Nanobody variants against a bacterial VOC domain-containing protein

The target was a VOC domain-containing protein from bacteria.

Target sequence: MPLNRLVIYAGNVVETARFYEKHFGFKATSLPGDRIVELVAQDGGANIMLHQAAKGQRSGQSTVKLVFDVEDVEAFCRQCAENGLEFGAIHNADGYQFANAKDPCQNSISVSSRAFRKE

Starting nanobody, numbered sequentially along its chain: QVQLQESGGGLVQPGGSLRLSCAASGFPMIFYHMSWVRQAPGEGREWVSSINMLTGLTYYADSVKGRFTIARDNVKNTLYLLMDSLKSDDTAVYYCARVKVTPGNNRPDYWGQGTQVTVSS

Here is the predicted structure of the unmutated complex.
Amino acid sequence: MPLNRLVIYAGNVVETARFYEKHFGFKATSLPGDRIVELVAQDGGANIMLHQAAKGQRSGQSTVKLVFDVEDVEAFCRQCAENGLEFGAIHNADGYQFANAKDPCQNSISVSSRAFRKE
Amino acid sequence: QVQLQESGGGLVQPGGSLRLSCAASGFPMIFYHMSWVRQAPGEGREWVSSINMLTGLTYYADSVKGRFTIARDNVKNTLYLLMDSLKSDDTAVYYCARVKVTPGNNRPDYWGQGTQVTVSS
Repeated sequence: MPLNRLVIYAGNVVETARFYEKHFGFKATSLPGDRIVELVAQDGGANIMLHQAAKGQRSGQSTVKLVFDVEDVEAFCRQCAENGLEFGAIHNADGYQFANAKDPCQNSISVSSRAFRKE
Repeated sequence: QVQLQESGGGLVQPGGSLRLSCAASGFPMIFYHMSWVRQAPGEGREWVSSINMLTGLTYYADSVKGRFTIARDNVKNTLYLLMDSLKSDDTAVYYCARVKVTPGNNRPDYWGQGTQVTVSS
């Protein structure tokens, strides 16, 4: 059975939905009466379920990082910067690159070319 | 019970402007991705523009980018298309559509009856 869904508790669900739709190509959707906004993946991978955070729930407490596969890390980071998302420095690893940022909930996110690394 | 009703079409000269409206009843638009799709005589339907009613993010076909603006009013449950710099190639019936979002496939599940836009040379 696949790991197909992640839940993010967000202080601002609509802002978080907009962030992931704008920068990572998800399509935010919901149903009348449902407290969940679902971010539907368009290029494979897991969906993200956004739930309103509880009153007083602190952001950024997870040690988990969300990693997005991109072939060209430099180009992706440049495009995101033009759209208002600043990644940190681009790191060079063995045969691939990656860079880190935060989402509106202060969760750690990364873009990585590891999946495209030559054998 | 779900109903989409377009209005605002008409005859306009090249270079002119029109504002299309789509009023929804039977469902709150805020939960959906909404689109404008057009069909010229003798042609298939062509996607024009979409907006996620929840997030406000907008998407445009290359043929209309910079000339058309999609807009929403979630309070009035209404979708708009502001069309500027109209050309004869924009002559078509314009449909408002509600879109069901699925992985890899975003397909309209309800359509309005359409409104005619005619740009005469």

All structures and binding outcomes here were computed, and experiments might show something different.

The first mutant combined p.His33Asp in CDR1, p.Thr55Ala in CDR2 and p.Pro103Glu in CDR3, and was predicted to bind far more weakly than the starting baseline. Originally, His33 lay against target Lys27, Thr55 against target Ala17 and Arg18, and Pro103 against target Val40. The mutant could not be placed reliably, so the loss could not be traced to one mutation.

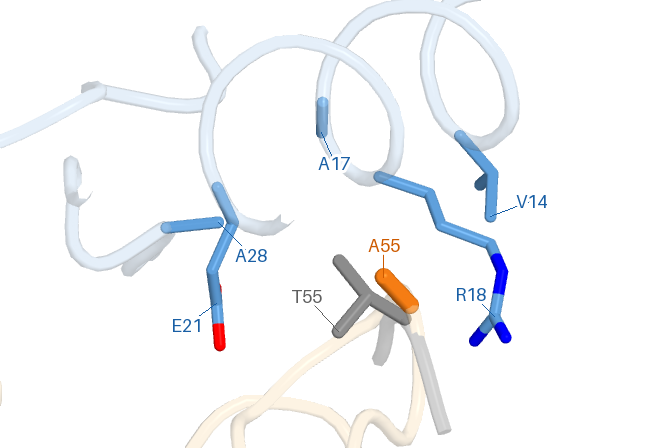
The p.Thr55Ala site overlaid on the baseline pose, with the old side chain gray, the new one orange and target residues, including Ala17, Arg18 and Glu21, blue. The close-ups each come from a single predicted structure, whose polar contacts are dashed; some don't hold up in repeat predictions, and the text doesn't count them.

With p.Gly104Arg in CDR3, predicted binding was essentially unchanged, and the baseline stayed. Glycine had only grazed target Ala41 and Gln42, and arginine found no lasting partner, suggesting a peripheral position. Binder Tyr59 lost its hydrogen bond to target Lys27 at no evident cost.

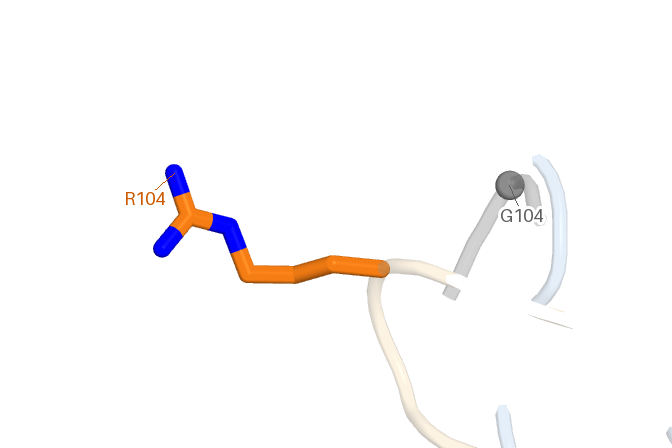
The p.Gly104Arg site, with the old binder overlaid on the new pose and no target residue near enough to draw.

The CDR1 mutation p.Phe31His came out ahead in the prediction. Histidine kept phenylalanine's packing against the target loop of Ser30, Leu31 and Pro32 and added a hydrogen bond to Ser30. A polar ring probably suited this partly polar surface better. This mutant became the baseline.

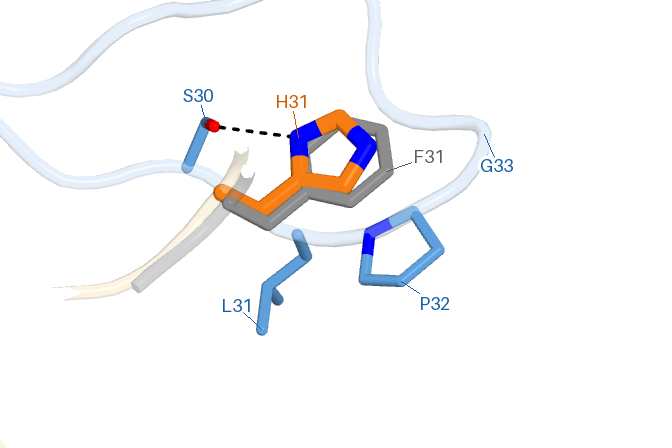
The p.Phe31His site beside target Ser30, Leu31 and Pro32.

Together, p.His33Tyr, p.Leu57Val and p.Val101Ile, one in each CDR, performed about as well as the baseline in silico and were not kept. Tyr33 still met target Lys27 but lacked histidine's hydrogen bond to the target Ala28 backbone. The shorter Val57 reached target Arg18 and Glu21 but no longer Lys22, while Ile101 preserved packing with target Lys27 and Val40. A new hydrogen bond from binder Thr55 to target Glu21 may have offset the losses.

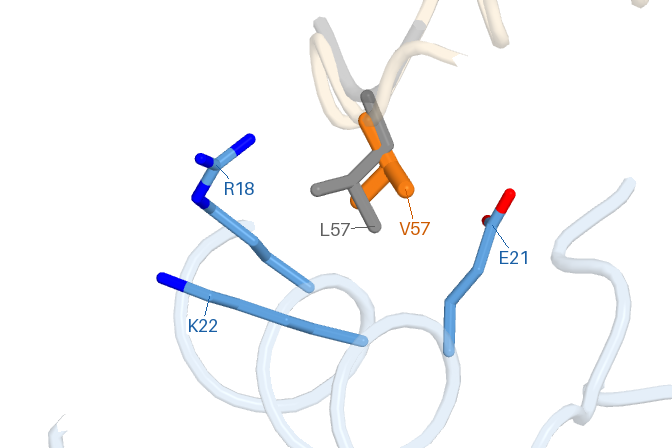
The p.Leu57Val site beside target Arg18, Glu21 and Lys22.

The combination of p.His31Trp, p.Leu57Arg and, in CDR3, p.Asn106Tyr produced a large predicted loss. It replaced side chains that had hydrogen bonded to target Ser30 and Gln42, and put a positive charge at a position facing target Arg18 and Lys22. Repulsion was plausible, but there was no dependable structure to support that reading.

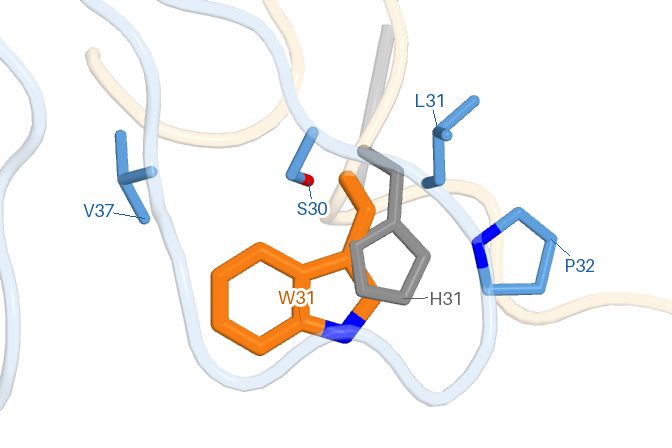
The p.His31Trp site with target Ser30, Leu31, Pro32 and Val37.

On its own, p.Leu57Tyr made predicted binding weaker. Leucine had spanned Arg18, Glu21 and Lys22 on the target helix, whereas tyrosine rested only on Lys22, and binder Tyr59 lost its hydrogen bonds to target Glu21 and Lys27. New bonds to the helix from binder Thr55 and Gly56 apparently did not compensate for a poorly fitting ring.

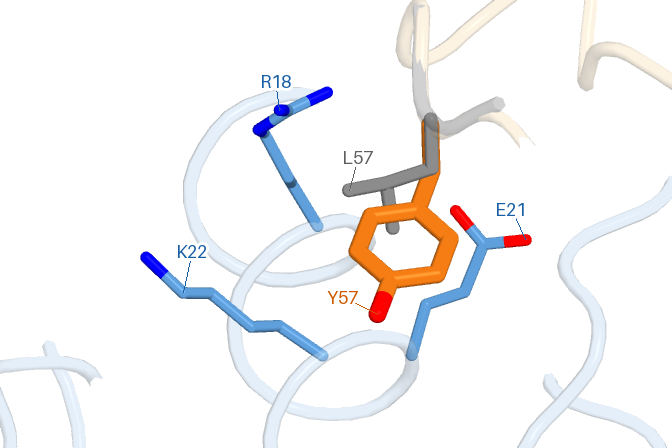
The p.Leu57Tyr site with target Arg18, Glu21 and Lys22.

A mutant carrying p.His31Gly and p.His33Tyr in CDR1 with p.Asn52Ser in CDR2 was predicted to bind more tightly. Gly31 traded side-chain contacts for a backbone-to-backbone hydrogen bond with target Ser30. Tyr33 packed against target Lys27 and Ala28 and hydrogen bonded to Glu21 and the Ala28 backbone. Ser52 kept asparagine's bond to target Glu21 but gave up the one to Ala28, while binder Thr55 gained a bond to Glu21 and binder Tyr59 lost one. Tyr33 had not made these bonds earlier, so smaller neighbors may have let it settle closer. All three mutations entered the baseline, with no single one shown to be responsible.

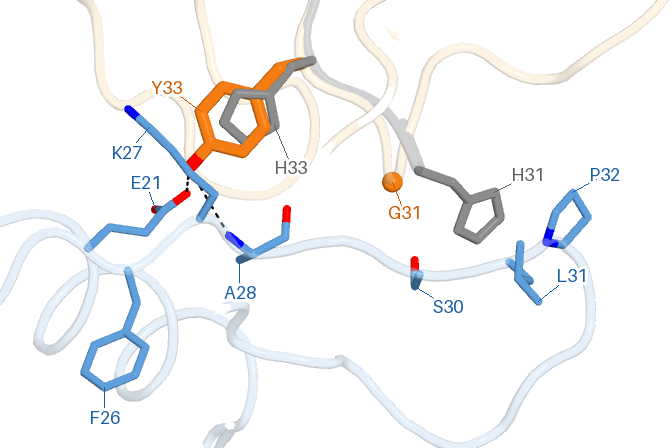
The p.His31Gly and p.His33Tyr sites with target Glu21, Lys27, Ala28 and Ser30.

Next, p.Gly31Ser, p.Tyr32Leu and p.Asn106Tyr together underperformed in silico. In CDR1, Ser31 still hydrogen bonded to target Ser30, but no longer backbone to backbone, and Leu32 made no stable contact where tyrosine had brushed target Pro32. Tyr106 exchanged a bond to target Gln42 for packing against Lys27. Binder Pro28 and Leu54 also slipped off target Pro32 and Val14, respectively, suggesting a cost spread across the interface.

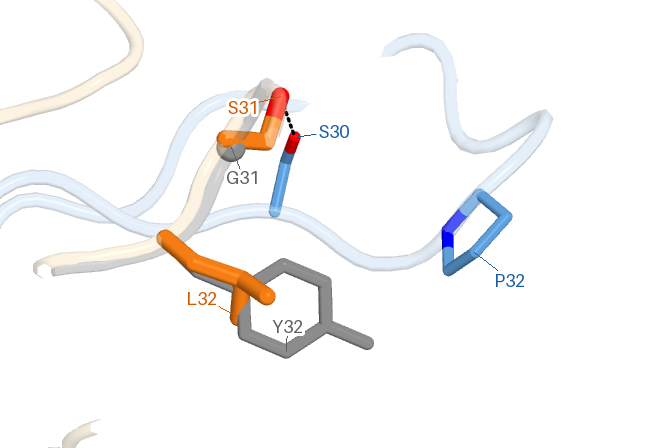
The p.Gly31Ser and p.Tyr32Leu sites with target Ser30 and Pro32.

For p.Tyr33Lys, p.Gly56Asp and p.Asn106Ser, predicted binding was far weaker. Lys33 gave up tyrosine's packing and hydrogen bonds and brought a positive charge close to target Lys27, a likely source of repulsion. Asp56 in CDR2, like glycine, hardly reached target Arg18, and Ser106 lost the bond to target Gln42.

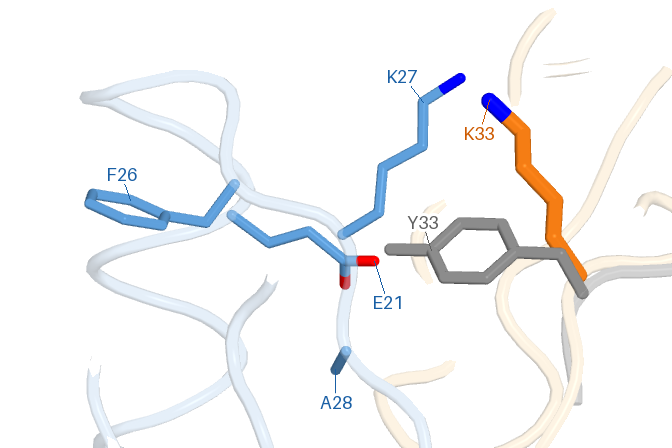
The p.Tyr33Lys site with target Glu21, Phe26, Lys27 and Ala28.

The mutant with p.Pro28Ser, p.Gly31Asp and p.Ser52Asn came out far behind in the prediction. In the baseline, Pro28 and Gly31 held CDR1 against target Pro32 and Ser30, and Ser52 bonded to target Glu21. Larger residues at 31 and 52 may have crowded that arrangement, although the mutant's placement was too uncertain to tell.

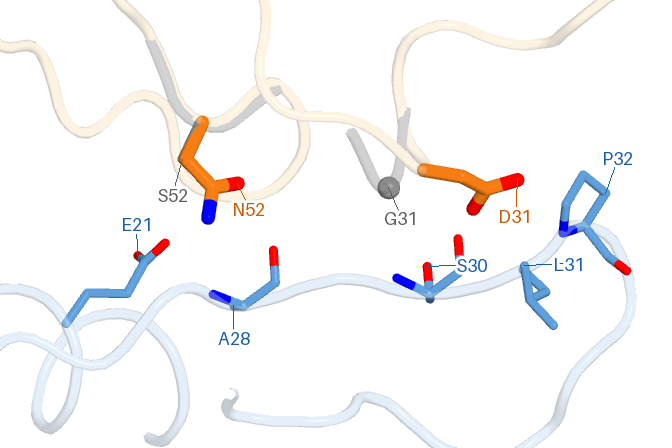
The p.Ser52Asn and p.Gly31Asp sites overlaid on the baseline pose, near target Glu21, Ala28, Ser30 and Pro32.

Combining p.Tyr33Gln, p.Thr55Arg and p.Asn105Gln led to a large predicted loss. Tyr33 and Thr55 had both hydrogen bonded to target Glu21, whereas Asn105 in CDR3 only skimmed target Gln42. That made the first two mutations the likelier causes, though no trustworthy complex emerged.

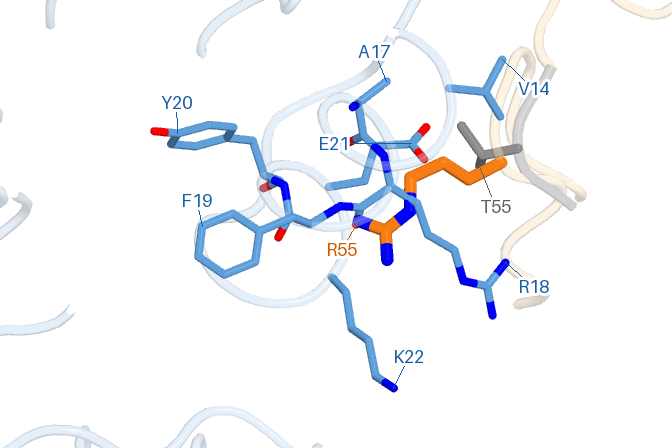
The p.Thr55Arg site overlaid on the baseline pose, near target Ala17, Arg18 and Glu21.

The pair p.Tyr33His and p.Val101Tyr outperformed the baseline in silico. His33 kept the bond to target Glu21 and the packing against Lys27. In CDR3, Tyr101 retained valine's contacts with target Lys27 and Val40, reached Gln42, and hydrogen bonded through its own backbone to Thr29. Binder Tyr32 and Lys100 also closed onto target Leu31. This broader coverage seemed to outweigh the loss of binder Asn106's bond to Gln42 and of packing by binder Thr55 on Glu21 and Pro103 on Val40. Both mutations were carried forward, their separate contributions unresolved.

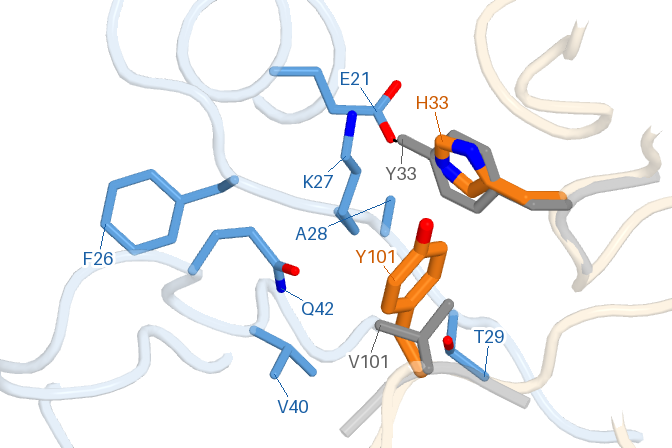
The p.Val101Tyr and p.Tyr33His sites with target Glu21, Lys27, Thr29, Val40 and Gln42.

The single mutant p.Thr55Tyr was predicted to bind far more weakly. Threonine had nestled against target Ala17 and Arg18, hydrogen bonding to Glu21 and, through its backbone, to Arg18. The mutant had no reliable binding geometry, and an aromatic ring was probably too large for a position so near the helix.

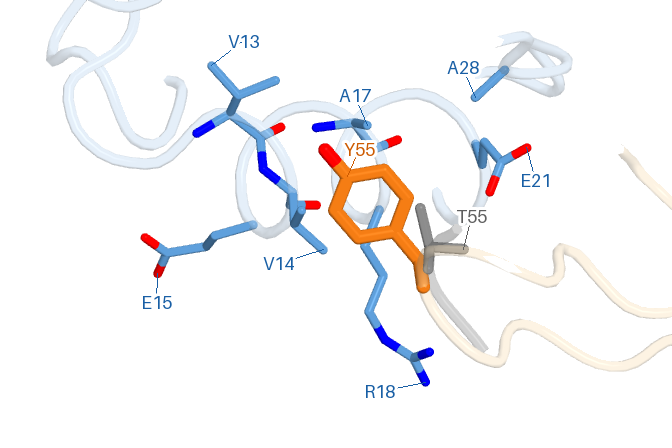
The p.Thr55Tyr site overlaid on the baseline pose, near target Val14, Ala17, Arg18 and Glu21.

At the same position, p.Thr55Arg alone fell far behind in the prediction. Its contacts could not be established, but it replaced threonine's compact, hydrogen-bonding side chain with a long, positive one beside target Arg18. Bulk would explain both this result and the tyrosine one, with charge a possible added burden.

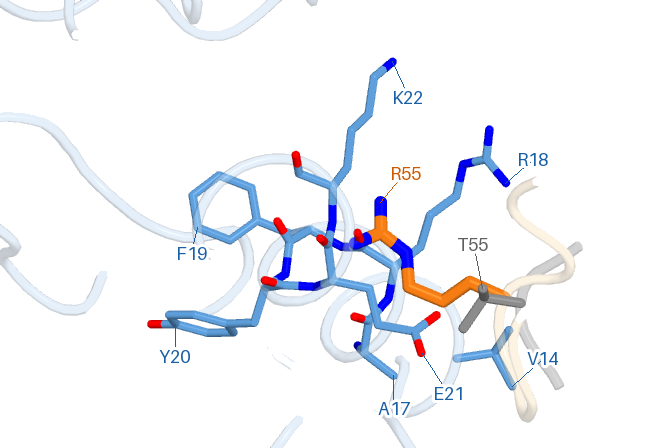
The p.Thr55Arg site overlaid on the baseline pose, among target Ala17, Arg18, Glu21 and Lys22.

Adding a methyl group with p.Gly31Ala gave a predicted loss. The backbone bond with target Ser30 survived, but binder Tyr32 and Lys100 left target Leu31, and binder Tyr101 lost its bond to target Thr29. In this baseline, even a small side chain seemed to shift how CDR1 and CDR3 sat.

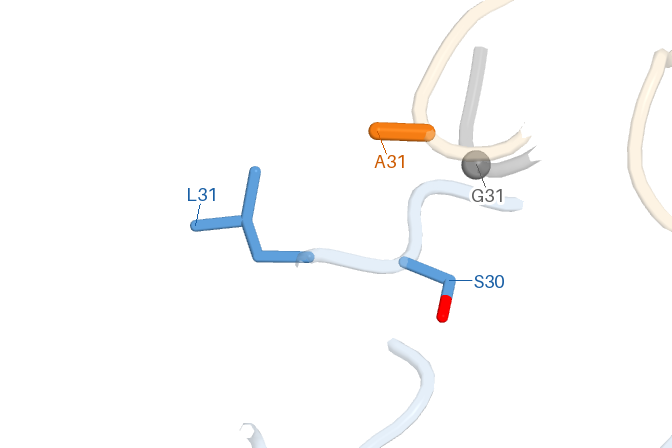
The p.Gly31Ala site beside target Ser30 and Leu31.

With p.Leu57Thr, predicted binding was much weaker. Threonine hydrogen bonded to target Glu21 but surrendered leucine's packing along Arg18, Glu21 and Lys22. Binder Gly31 and His33 gained bonds to target Thr29 and Ala28, while binder Tyr32 left target Leu31 and Tyr101 lost its Thr29 bond. Covering the hydrocarbon stems of the charged helix residues apparently mattered more than adding polar contacts.

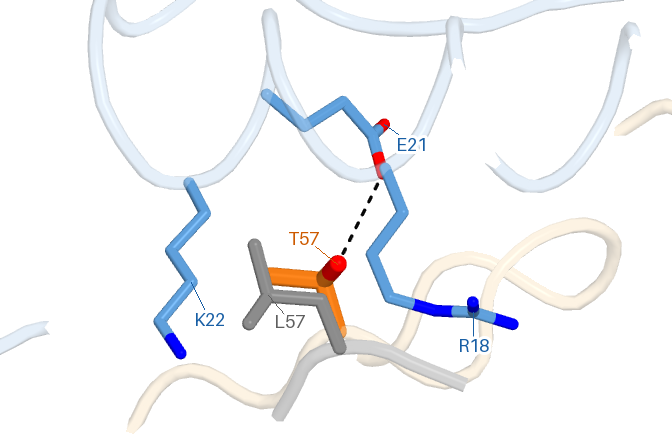
The p.Leu57Thr site beside target Arg18, Glu21 and Lys22.

A CDR2 mutant bearing p.Gly56Glu, p.Leu57Tyr and p.Tyr59His underperformed by a wide margin in silico. Gly56 had scarcely met target Arg18, and Tyr59 only brushed target Glu21, Phe26 and Lys27, while Leu57 lay along the helix. Tyr57 had been unfavorable alone and probably contributed, but without a credible structure the size of the loss went unexplained.

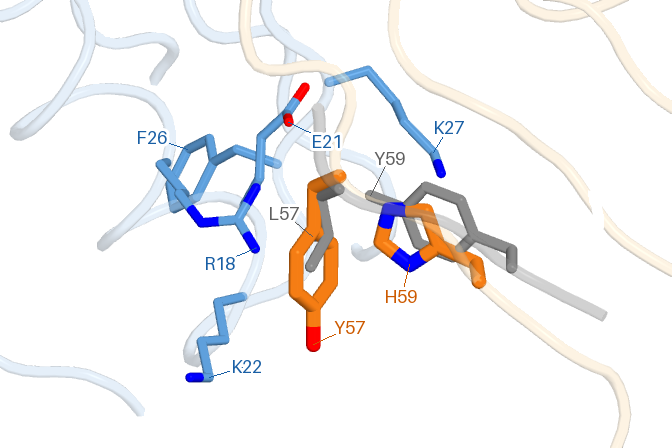
The p.Leu57Tyr and p.Tyr59His sites with target Arg18, Glu21, Lys22, Phe26 and Lys27.

Introducing p.Gly31His, p.Leu57Val and p.Tyr101Val together weakened predicted binding. His31 kept the backbone bond and added contacts along target Ser30 to Pro32, and Val57 touched the same helix residues as leucine. Val101 lost the contact with target Gln42 and the bond to Thr29, and binder Tyr32 and Lys100 released target Leu31. Those losses may have dominated, even though binder Pro103 and Asn106 regained target Val40 and Gln42.

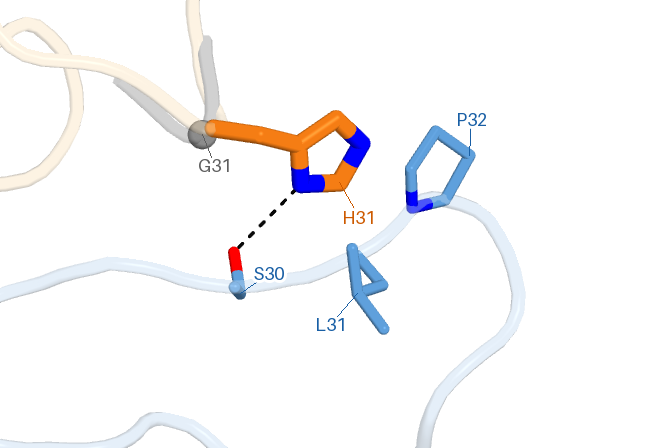
The p.Gly31His site beside target Ser30, Leu31 and Pro32.

The best design overall was the baseline established by p.Tyr33His and p.Val101Tyr, and it was predicted to bind far more tightly than the start, with a confidently modelled interface. Because position 33 had returned to histidine, its net mutations were p.Phe31Gly, p.Asn52Ser and p.Val101Tyr.

Final sequence: QVQLQESGGGLVQPGGSLRLSCAASGFPMIGYHMSWVRQAPGEGREWVSSISMLTGLTYYADSVKGRFTIARDNVKNTLYLLMDSLKSDDTAVYYCARVKYTPGNNRPDYWGQGTQVTVSS

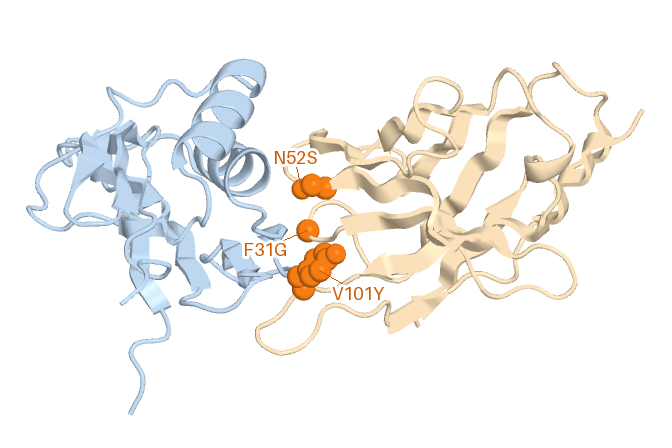
The whole final complex, with the target pale blue, the binder pale orange and side chains that differ from the start as orange spheres.

Against this target, the predictions favored a binder that fitted CDR2 closely to the helix: a compact, hydrogen-bonding threonine at 55, an aliphatic side chain, preferably leucine, at 57, and Leu54 against target Val14 and Val37. Target Glu21 was met by hydrogen-bond donors at binder positions 33, 52 and 55, with histidine or tyrosine at 33 also lying against target Lys27. Along the adjoining strand and loop, the preferred combination had Gly31 pairing its backbone with target Ser30, Tyr101 reaching across target Lys27, Val40 and Gln42, and Tyr32 and Lys100 against target Leu31. Binder Pro28 and Pro103 added packing with target Pro32 and Glu38.

The predictions disfavored bulk at binder position 55, an aromatic or small polar residue at 57, and even alanine at 31 once the interface had formed around glycine. Charged residues at 33 and 57 also looked unfavorable, though they were tried only in combinations. Extra hydrogen bonds did not make up for lost packing along the helix in the computed complexes.